# Side-chain swaps in a minibinder against a Clostridium phosphoesterase

Target, a Clostridium phosphoesterase (possibly one domain of it): MILAVVSDTHKRRSQIRKVLKKIKNADVLIHLGDNAEDVDEMVLAFSNPIYSVRGNCDFSLRSPSERIETIGGKRILITHGHKYSVKYNLMNLKYRALEVGADIVLYGHTHIANIECNDGIWFINPGSASVSRGMFNSIAFIEINNGVITPSIVEIE

Starting minibinder, 94 residues: DDDARNTASLMAEVKRIARDFLRKHPGRTFAEYFYGDDDDDDDDALMEALMRVMRRRRRFLARRYPGDDAAYDRAYFRFLRRVRAELQLVEAAA

Structure prediction before any mutation:
């Protein structure tokens, strides 16, 4: 099972189309907000399940601020991350992950891709598909096979 | 009912937008639009027109579900999937 994780698309339609090309064969799409409205074009193209949450720039939208989903047999906490102060550090997010029993935590907001594993919990930030503060625009893929979680970061041109 | 009438009105507009796009771009598919390189100015016009329809649906749903975000979100995503299905139907009939 292959999950595509996308965040911080910021209404950049050319970047959204590039993302759609990269995720065409994914089994699930997860959009972490900023902006949740960007998911509209993705729903028109991507026929597999889509999960989305609102970001800090989505205050007028009525999408949920976080989700807890079981996908591929893994418990996944899905958030934009702004409400957990993830630009400062991950402590508040780690507390939430433990509280809900997450195997995987997906967050965005920083526009910097990150993959780390803490105490058996994967923390994955796909970066920004559109306006990265890192070396390149990016998305994440998560492969889940026989209970094994294999995350990766992929550049978006 | 008002929801059914709103949906029918907006789907008729989606159908018109989709047919106009295919007429202006003979031989092109919506898959090529969504997954292709977009150096053509007309590529933005399709999505801009569809986004106007989607904004009208959001305004309707905000009035229909003023305090129920979960119902709003479910109805909105259901509408998005219907728009996708309509594009496929128009393409198949072309």
């Amino acid at each position: 099972m292959i999950l595509a994780v996308v965040s911080d698309t910021h209404k950049r339609r050319s970047q959204i189309r590039k993302v759609l090309k990269k995720i065409k064969n994914a089994d699930v799409l997860i959009h972490l907000g900023d902006n949740a409205e960007d998911v509209d074009e993705m729903v028109l193209a991507f026929s597999n399940p889509i999960y989305s949450v609102r970001g800090n720039c989505d205050f007028s939208l009525r999408s949920p601020s976080e989700r807890i989903e079981t996908i591929g047999g893994k418990r996944i906490l899905i958030t934009h991350g702004h409400k957990y102060s993830v630009k400062y550090n991950l402590m508040n997010l780690k507390y939430r992950a433990l509280e809900v029993g997450a195997d995987i935590v997906l967050y965005g907001h920083t526009h910097i891709a990150n993959i780390e594993c803490n105490d058996g919990i994967w923390f994955i930030n796909p970066g920004s598909a559109s306006v990265s503060r890192g070396m390149f625009n990016s998305i994440a893929f998560i492969e889940i096979n026989n209970g094994v979680i294999t995350p990766s970061i992929v550049e978006i041109e | 009912d008002d929801d059914a009438r709103n949906t029918a009105s907006l789907m008729a507009e989606v159908k018109r937008i989709a047919r106009d796009f295919l007429r202006k771009h003979p031989g092109r598919t919506f898959a090529e639009y969504f997954y292709g390189d977009d150096d053509d100015d007309d590529d933005d016009a399709l999505m801009e027109a569809l986004m106007r329809v989607m904004r009208r649906r959001r305004r309707f749903l905000a009035r229909r579900y003023p305090g129920d975000d979960a119902a709003y979100d479910r109805a909105y995503f259901r509408f998005l999937r219907r728009v996708r299905a309509e594009l496929q139907l128009v393409e198949a009939a072309a």

The site centres on a target helix with acidic E37, D40 and E41 beside nonpolar V39, V43, L44 and A45. Basic target residues flank it: R13, R17 and K21 on one side, R54, R62 and R67 on the other. The binder covers this surface with helices 2, 3 and 4 and their loops.

All structures and binding effects here are computed, and none was measured. Each mutant is built on and compared with the working design, meaning the best so far. Swaps always name binder residues.

## 1. D69E + F77N

Both sit in helix 4, where D69 forms a salt bridge with target R62 and F77 covers target V39 and V43. The pair is predicted to impair binding and is dropped. E69 turns to target R54 and L61, while N77 hydrogen-bonds to R62. Uncovering the valines is a plausible cost, though neither swap is isolated.

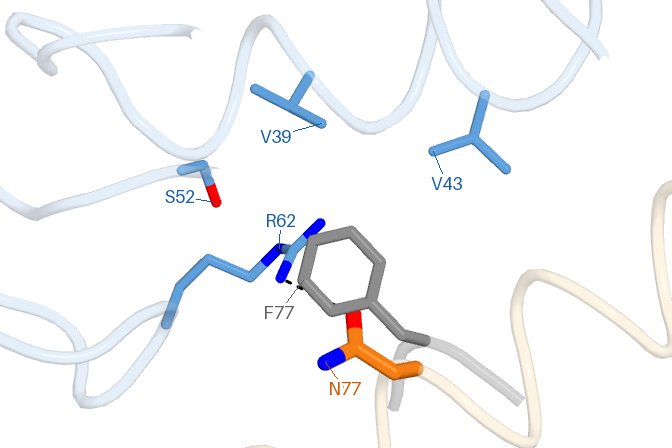
F77N with target V39, V43, S52 and R62; old side chains are gray, new ones orange and target residues blue. In every panel, a dashed line is a polar contact in that particular model; the description keeps to bonds found in a majority of the models.

## 2. Y72Q

Y72 in helix 4 lies against target R62. With glutamine, predicted affinity falls, so tyrosine stays. Q72 finds no lasting partner, and binder F34, Y35 and R58 each lose some packing. The cost could be local or could come from those wider shifts.

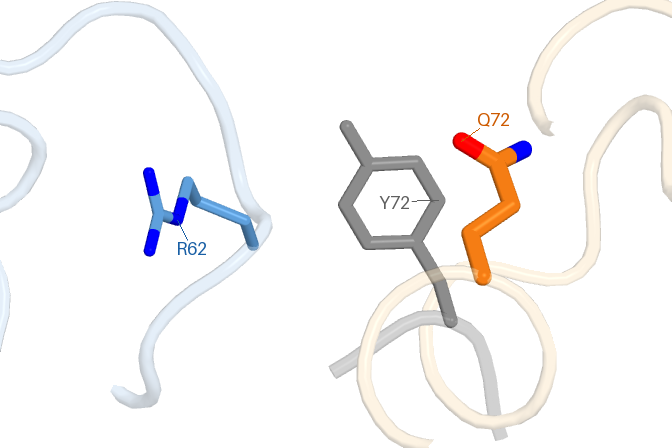
Y72Q beside target R62.

## 3. D44E

D44 in helix 3 pairs with target R13. Lengthening it is predicted to be tolerated, but without a gain it is not kept. E44 makes the same salt bridge, suggesting that the flexible arginine accommodates either acid.

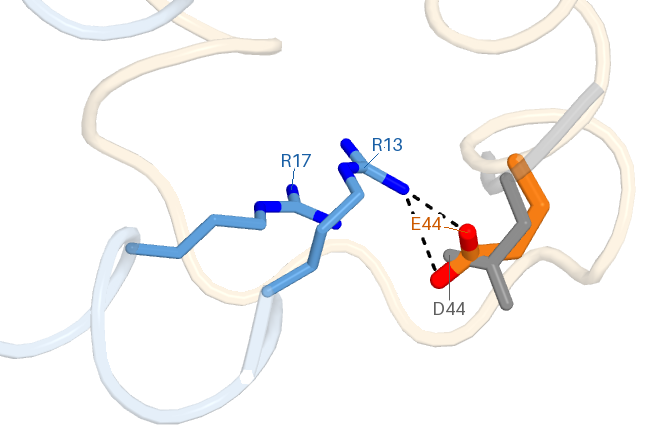
D44E with target R13 and R17.

## 4. D38G

Loop residue D38 rests against target R17. Predicted binding is about unchanged, and the working design stands. Glycine makes no steady contact, so the original one probably contributes little.

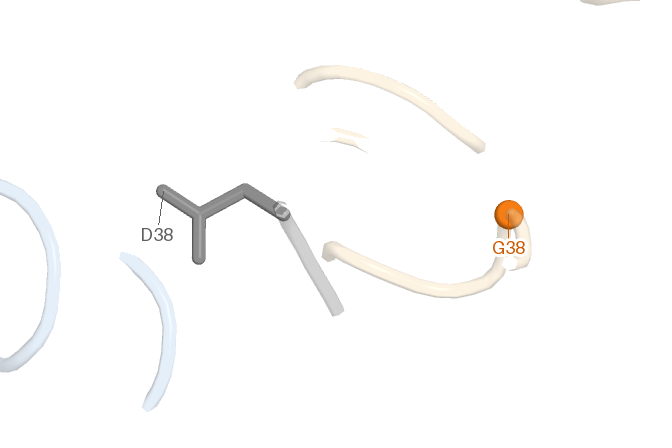
D38G, with the old binder overlaid on the new pose.

## 5. D44E + R58L

In helix 3, D44 pairs with target R13, while R58 bridges target E37 and D40. This mutant is expected to be a far weaker binder and is discarded. E44 keeps its partner, but L58 gives up both acids and leans on target R62. Since D44E alone is neutral, R58L is the likely culprit, presumably because leucine cannot balance the acidic patch.

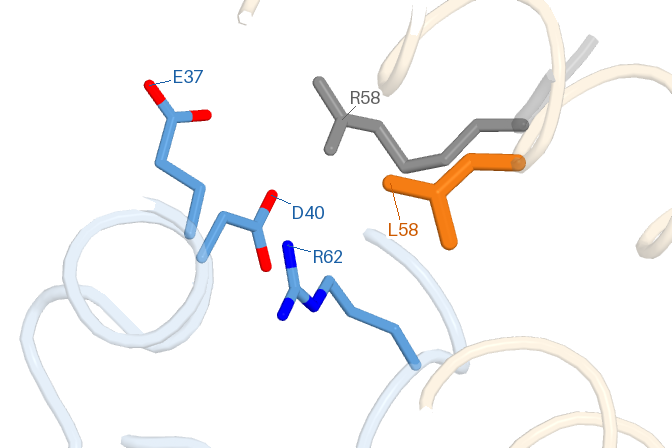
R58L with target E37, D40 and R62.

## 6. Y33V + F77S

Y33 in helix 2 hydrogen-bonds to target R13, and F77 covers target V39 and V43. The combination is predicted to be damaging and is not kept. V33 only grazes target R17, and S77 has no steady partner. A polar replacement again leaves the valines without their ring, a plausible cause, although Y33V may share the blame.

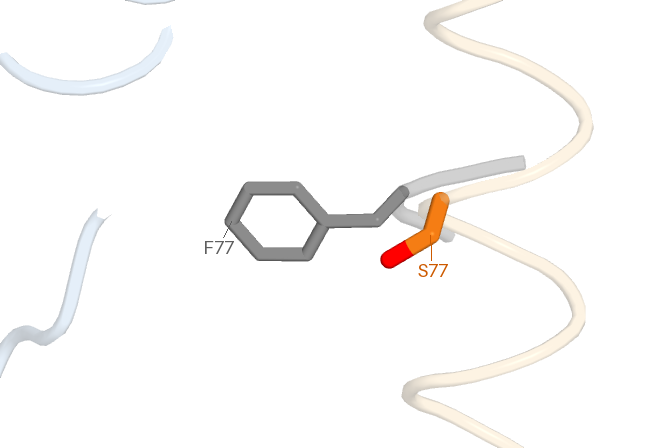
F77S, with the old binder overlaid on the new pose.

## 7. Y76H

Y76 in helix 4 lies against target D40 and hydrogen-bonds to it. Histidine is predicted to improve binding, and this mutant becomes the working design.

H76 keeps both interactions. Elsewhere, binder M51 reaches D40 and binder D69 adds a salt bridge to target R54, while some contacts, including binder Y33's hydrogen bond, disappear. The smaller ring may let neighbouring residues settle more comfortably while still serving the carboxylate.

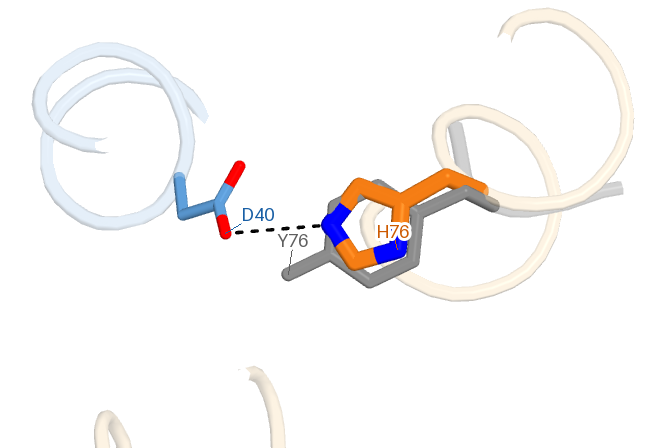
Y76H beside target D40.

## 8. T7I

T7 in helix 1 has no stable contact with the target. Predicted affinity holds level, and the swap is left behind. Isoleucine makes no contact either, as suits a position outside the interface.

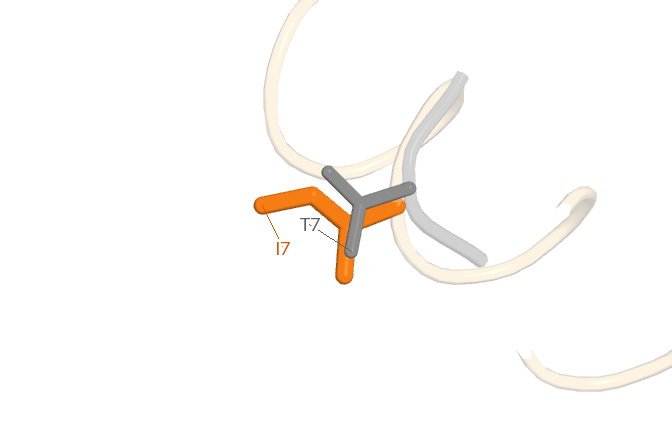
T7I in the binder.

## 9. G36Q + A62E

Loop residue G36 and helix 3 residue A62 hydrogen-bond through their backbones to target R17 and R62, respectively. The swaps are predicted to be tolerated but are not adopted. Q36 merely brushes R17, and E62 skims target S60. A new salt bridge from binder D44 to R17 may offset the lost bonds.

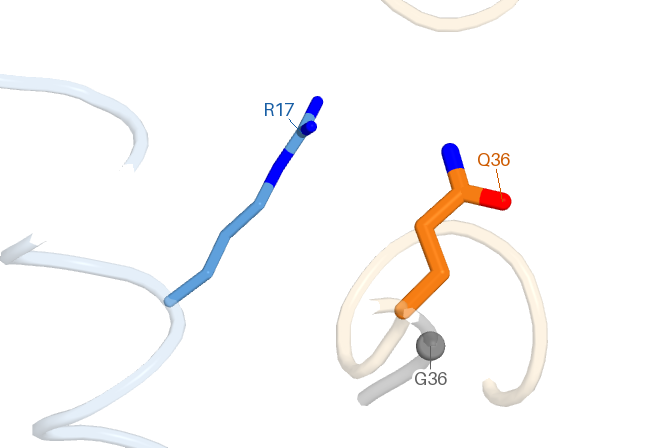
G36Q beside target R17.

## 10. Y72A

Y72 still lies against target R62. Trimming it to alanine leaves predicted binding about the same, and tyrosine is retained. A72 has no steady contact, while binder D44 picks up target R17. Losing the ring therefore seems insufficient to explain Y72Q. Glutamine may carry its own penalty, or the intervening Y76H may matter.

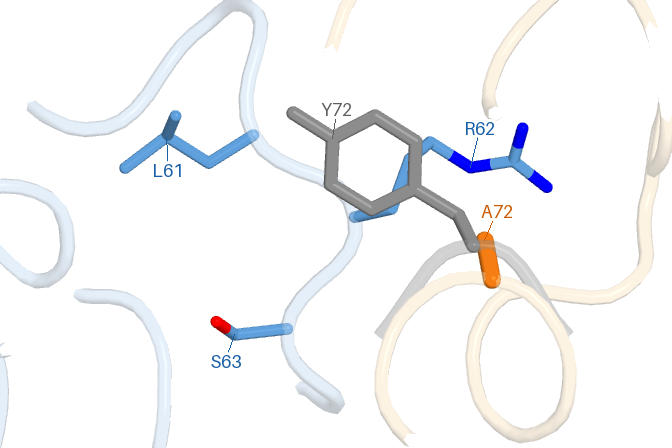
Y72A with target L61, R62 and S63.

## 11. G67S

G67, in the loop before helix 4, is at the edge of contact with target R62. Serine is predicted to be neutral and is not carried forward. It remains peripheral, and a new backbone hydrogen bond from binder P66 to R62 brings no evident benefit.

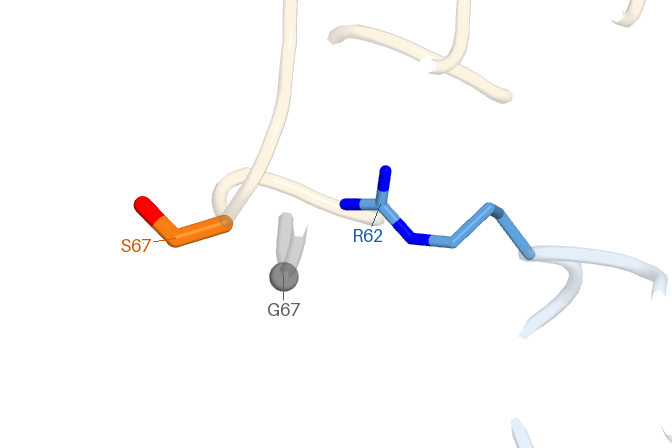
G67S near target R62.

## 12. M54L + Y72Q

M54 in helix 3 sits against target D40, and Y72 against target R62. Predicted affinity falls sharply, so both swaps are dropped. L54 still meets D40, but Q72 disengages, and binder Y65, D73 and F77 lose contacts with target R62, P64 and I50, respectively. Branched leucine may fit less well than flexible methionine and compound the cost of Y72Q, but M54L is not tested alone.

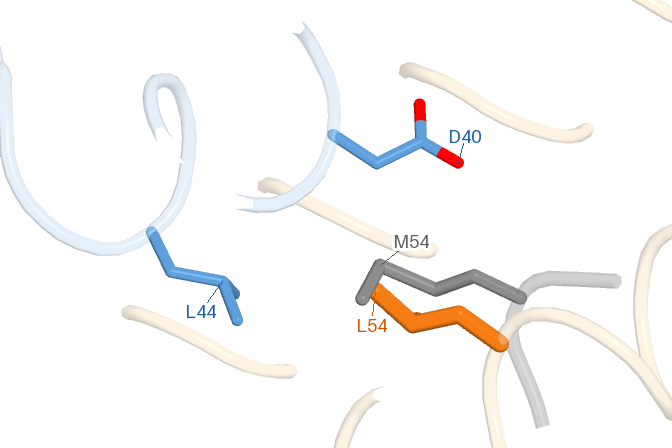
M54L with target D40 and L44.

## 13. R84A

R84 in helix 4 hydrogen-bonds to the backbone of target V43 and F46 and lies along V43, L44 and S47. Its removal is predicted to be tolerated, and the working design stays put. A84 still touches L44, while binder R81 takes up contacts with V43 and F46, probably compensating.

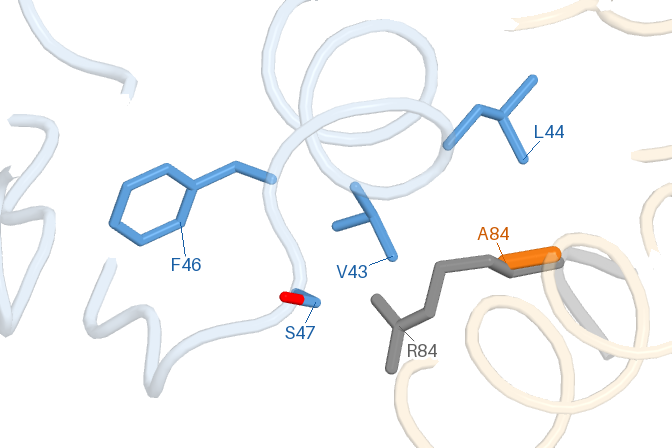
R84A with target V43, L44, F46 and S47.

## 14. Y35D

Y35 in helix 2 nestles against target L20, K24 and A45, hydrogen-bonding to the A45 backbone. The mutant is expected to bind about equally well and is set aside. D35 forms a salt bridge with K24, which may repay the lost packing.

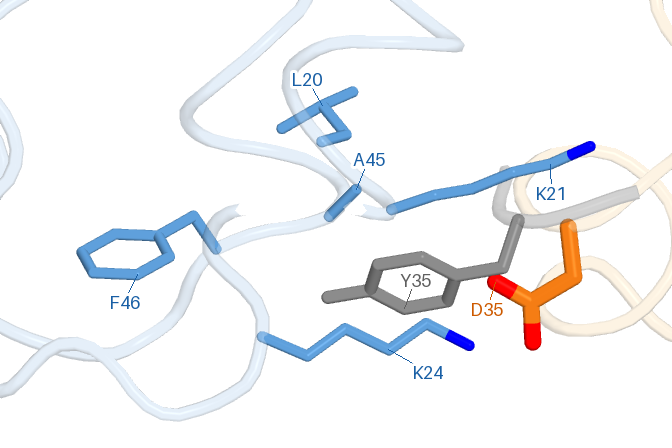
Y35D with target L20, K21, K24, A45 and F46.

## 15. F34L

F34 in helix 2 covers target L44 and A45. Predicted affinity hardly moves, so phenylalanine remains. Leucine covers the same residues, suggesting that nonpolar bulk is enough here without an aromatic ring.

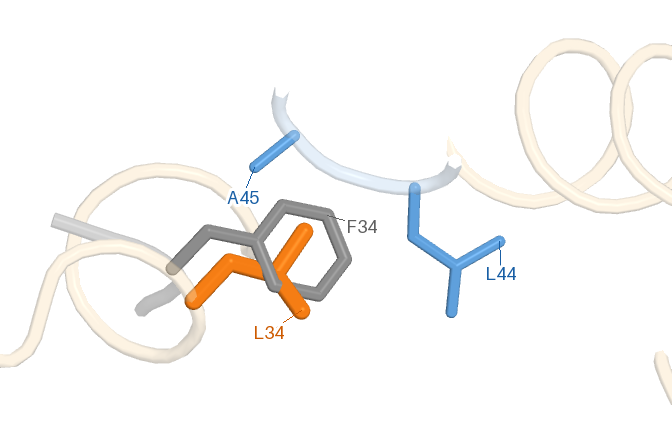
F34L with target L44 and A45.

## 16. D38N + M47E

D38 now has a salt bridge with target R17, and M47 in helix 3 lies across target R13, E41 and L44. Together the swaps are predicted to impair binding, and neither is kept.

N38 scarcely reaches R17. E47 gains a salt bridge to R13, but leaves L44 and brings its negative charge close to E41. That repulsion and the lost packing could outweigh the new bridge, though D38N may also contribute.

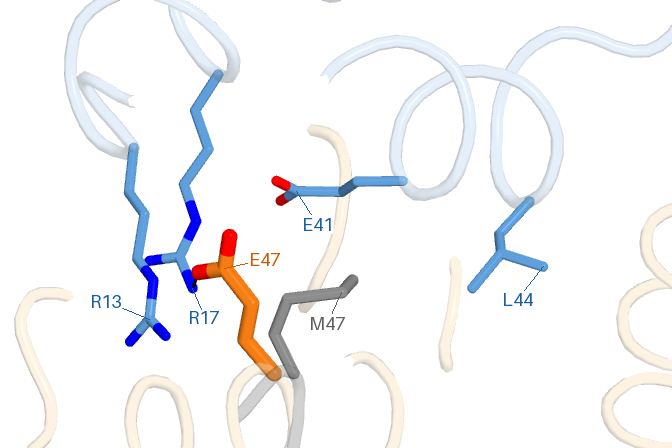
M47E with target R13, R17, E41 and L44.

## 17. G36N + D43K

G36 bonds through its backbone to target R17, which D43 in helix 3 only just reaches. No real change in binding is predicted, and the pair is passed over. N36 grazes R17, and K43 has no steady partner. As with G36Q, binder D44 pairs with R17 and may make up the difference.

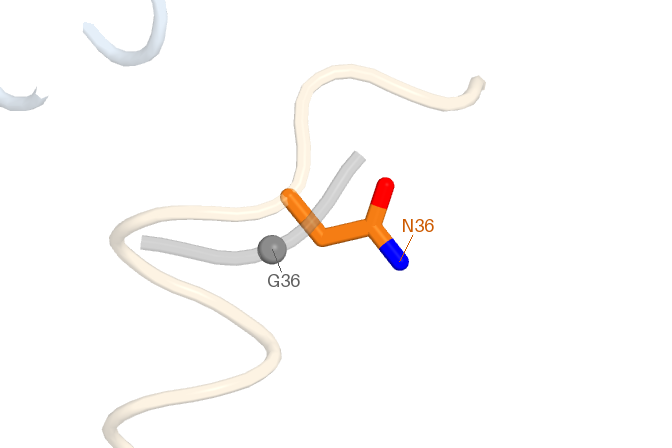
G36N in the binder.

## 18. Y35M + M51H

Y35 contacts target L20, K24 and A45, while M51 in helix 3 lies over target E37, D40 and E41. The pair is predicted to be advantageous and joins the working design.

M35 settles against target K21 and forms a backbone hydrogen bond with it, H51 touches E37 and E41 only lightly, and binder Y33 regains its bond to target R13. Withdrawing methionine from the acids might leave them better hydrated, but the contacts give no clear explanation, and neither swap can take sole credit.

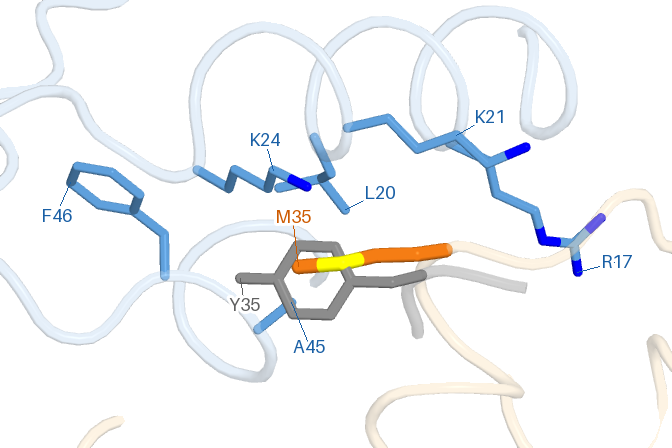
Y35M with target R17, L20, K21, K24, A45 and F46.

## The resulting design

The best design overall is mutant 18, carrying Y35M + M51H + Y76H. It is expected to be a much stronger binder than the start, and its interface is modelled with confidence.

Final sequence: DDDARNTASLMAEVKRIARDFLRKHPGRTFAEYFMGDDDDDDDDALMEALHRVMRRRRRFLARRYPGDDAAYDRAHFRFLRRVRAELQLVEAAA

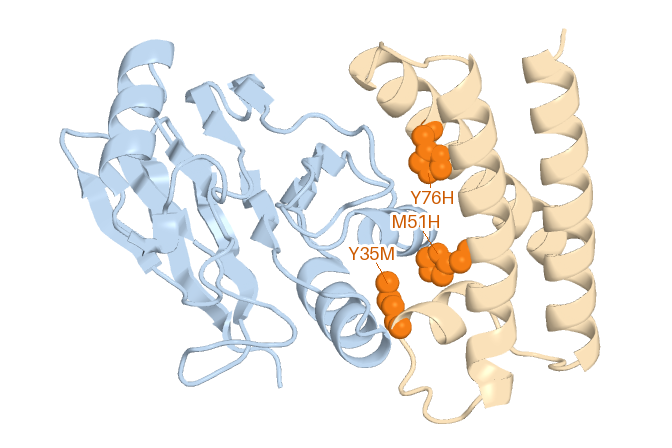
The final complex, with the target pale blue, the binder pale orange and side chains that differ from the start as orange spheres.

## What this target wants

The predictions favor positive charge and hydrogen bonding at the target's acidic centre. The clearest evidence is for binder R58 and H76, both at target D40, while binder R55 pairs with target E37. Next to them, the models favor nonpolar cover over target V39, V43, L44 and A45, supplied by binder M47, M54, F77 and L80, with phenylalanine or leucine at 34. That preference rests mostly on contacts and paired swaps.

On the basic flanks, the modelled interface uses binder acids: D37, D69, D73 and either aspartate or glutamate at 44. Methionine at 35 and histidine at 51 are favored as a pair, while binder positions 7, 36, 38, 67 and 84 each accept a change without predicted gain.

The predictions argue against leucine at 58 and glutamine at 72, although alanine passes at 72. Less certainly, they disfavor small polar residues at 77, leucine at 54, and an acid at 47 beside target E41.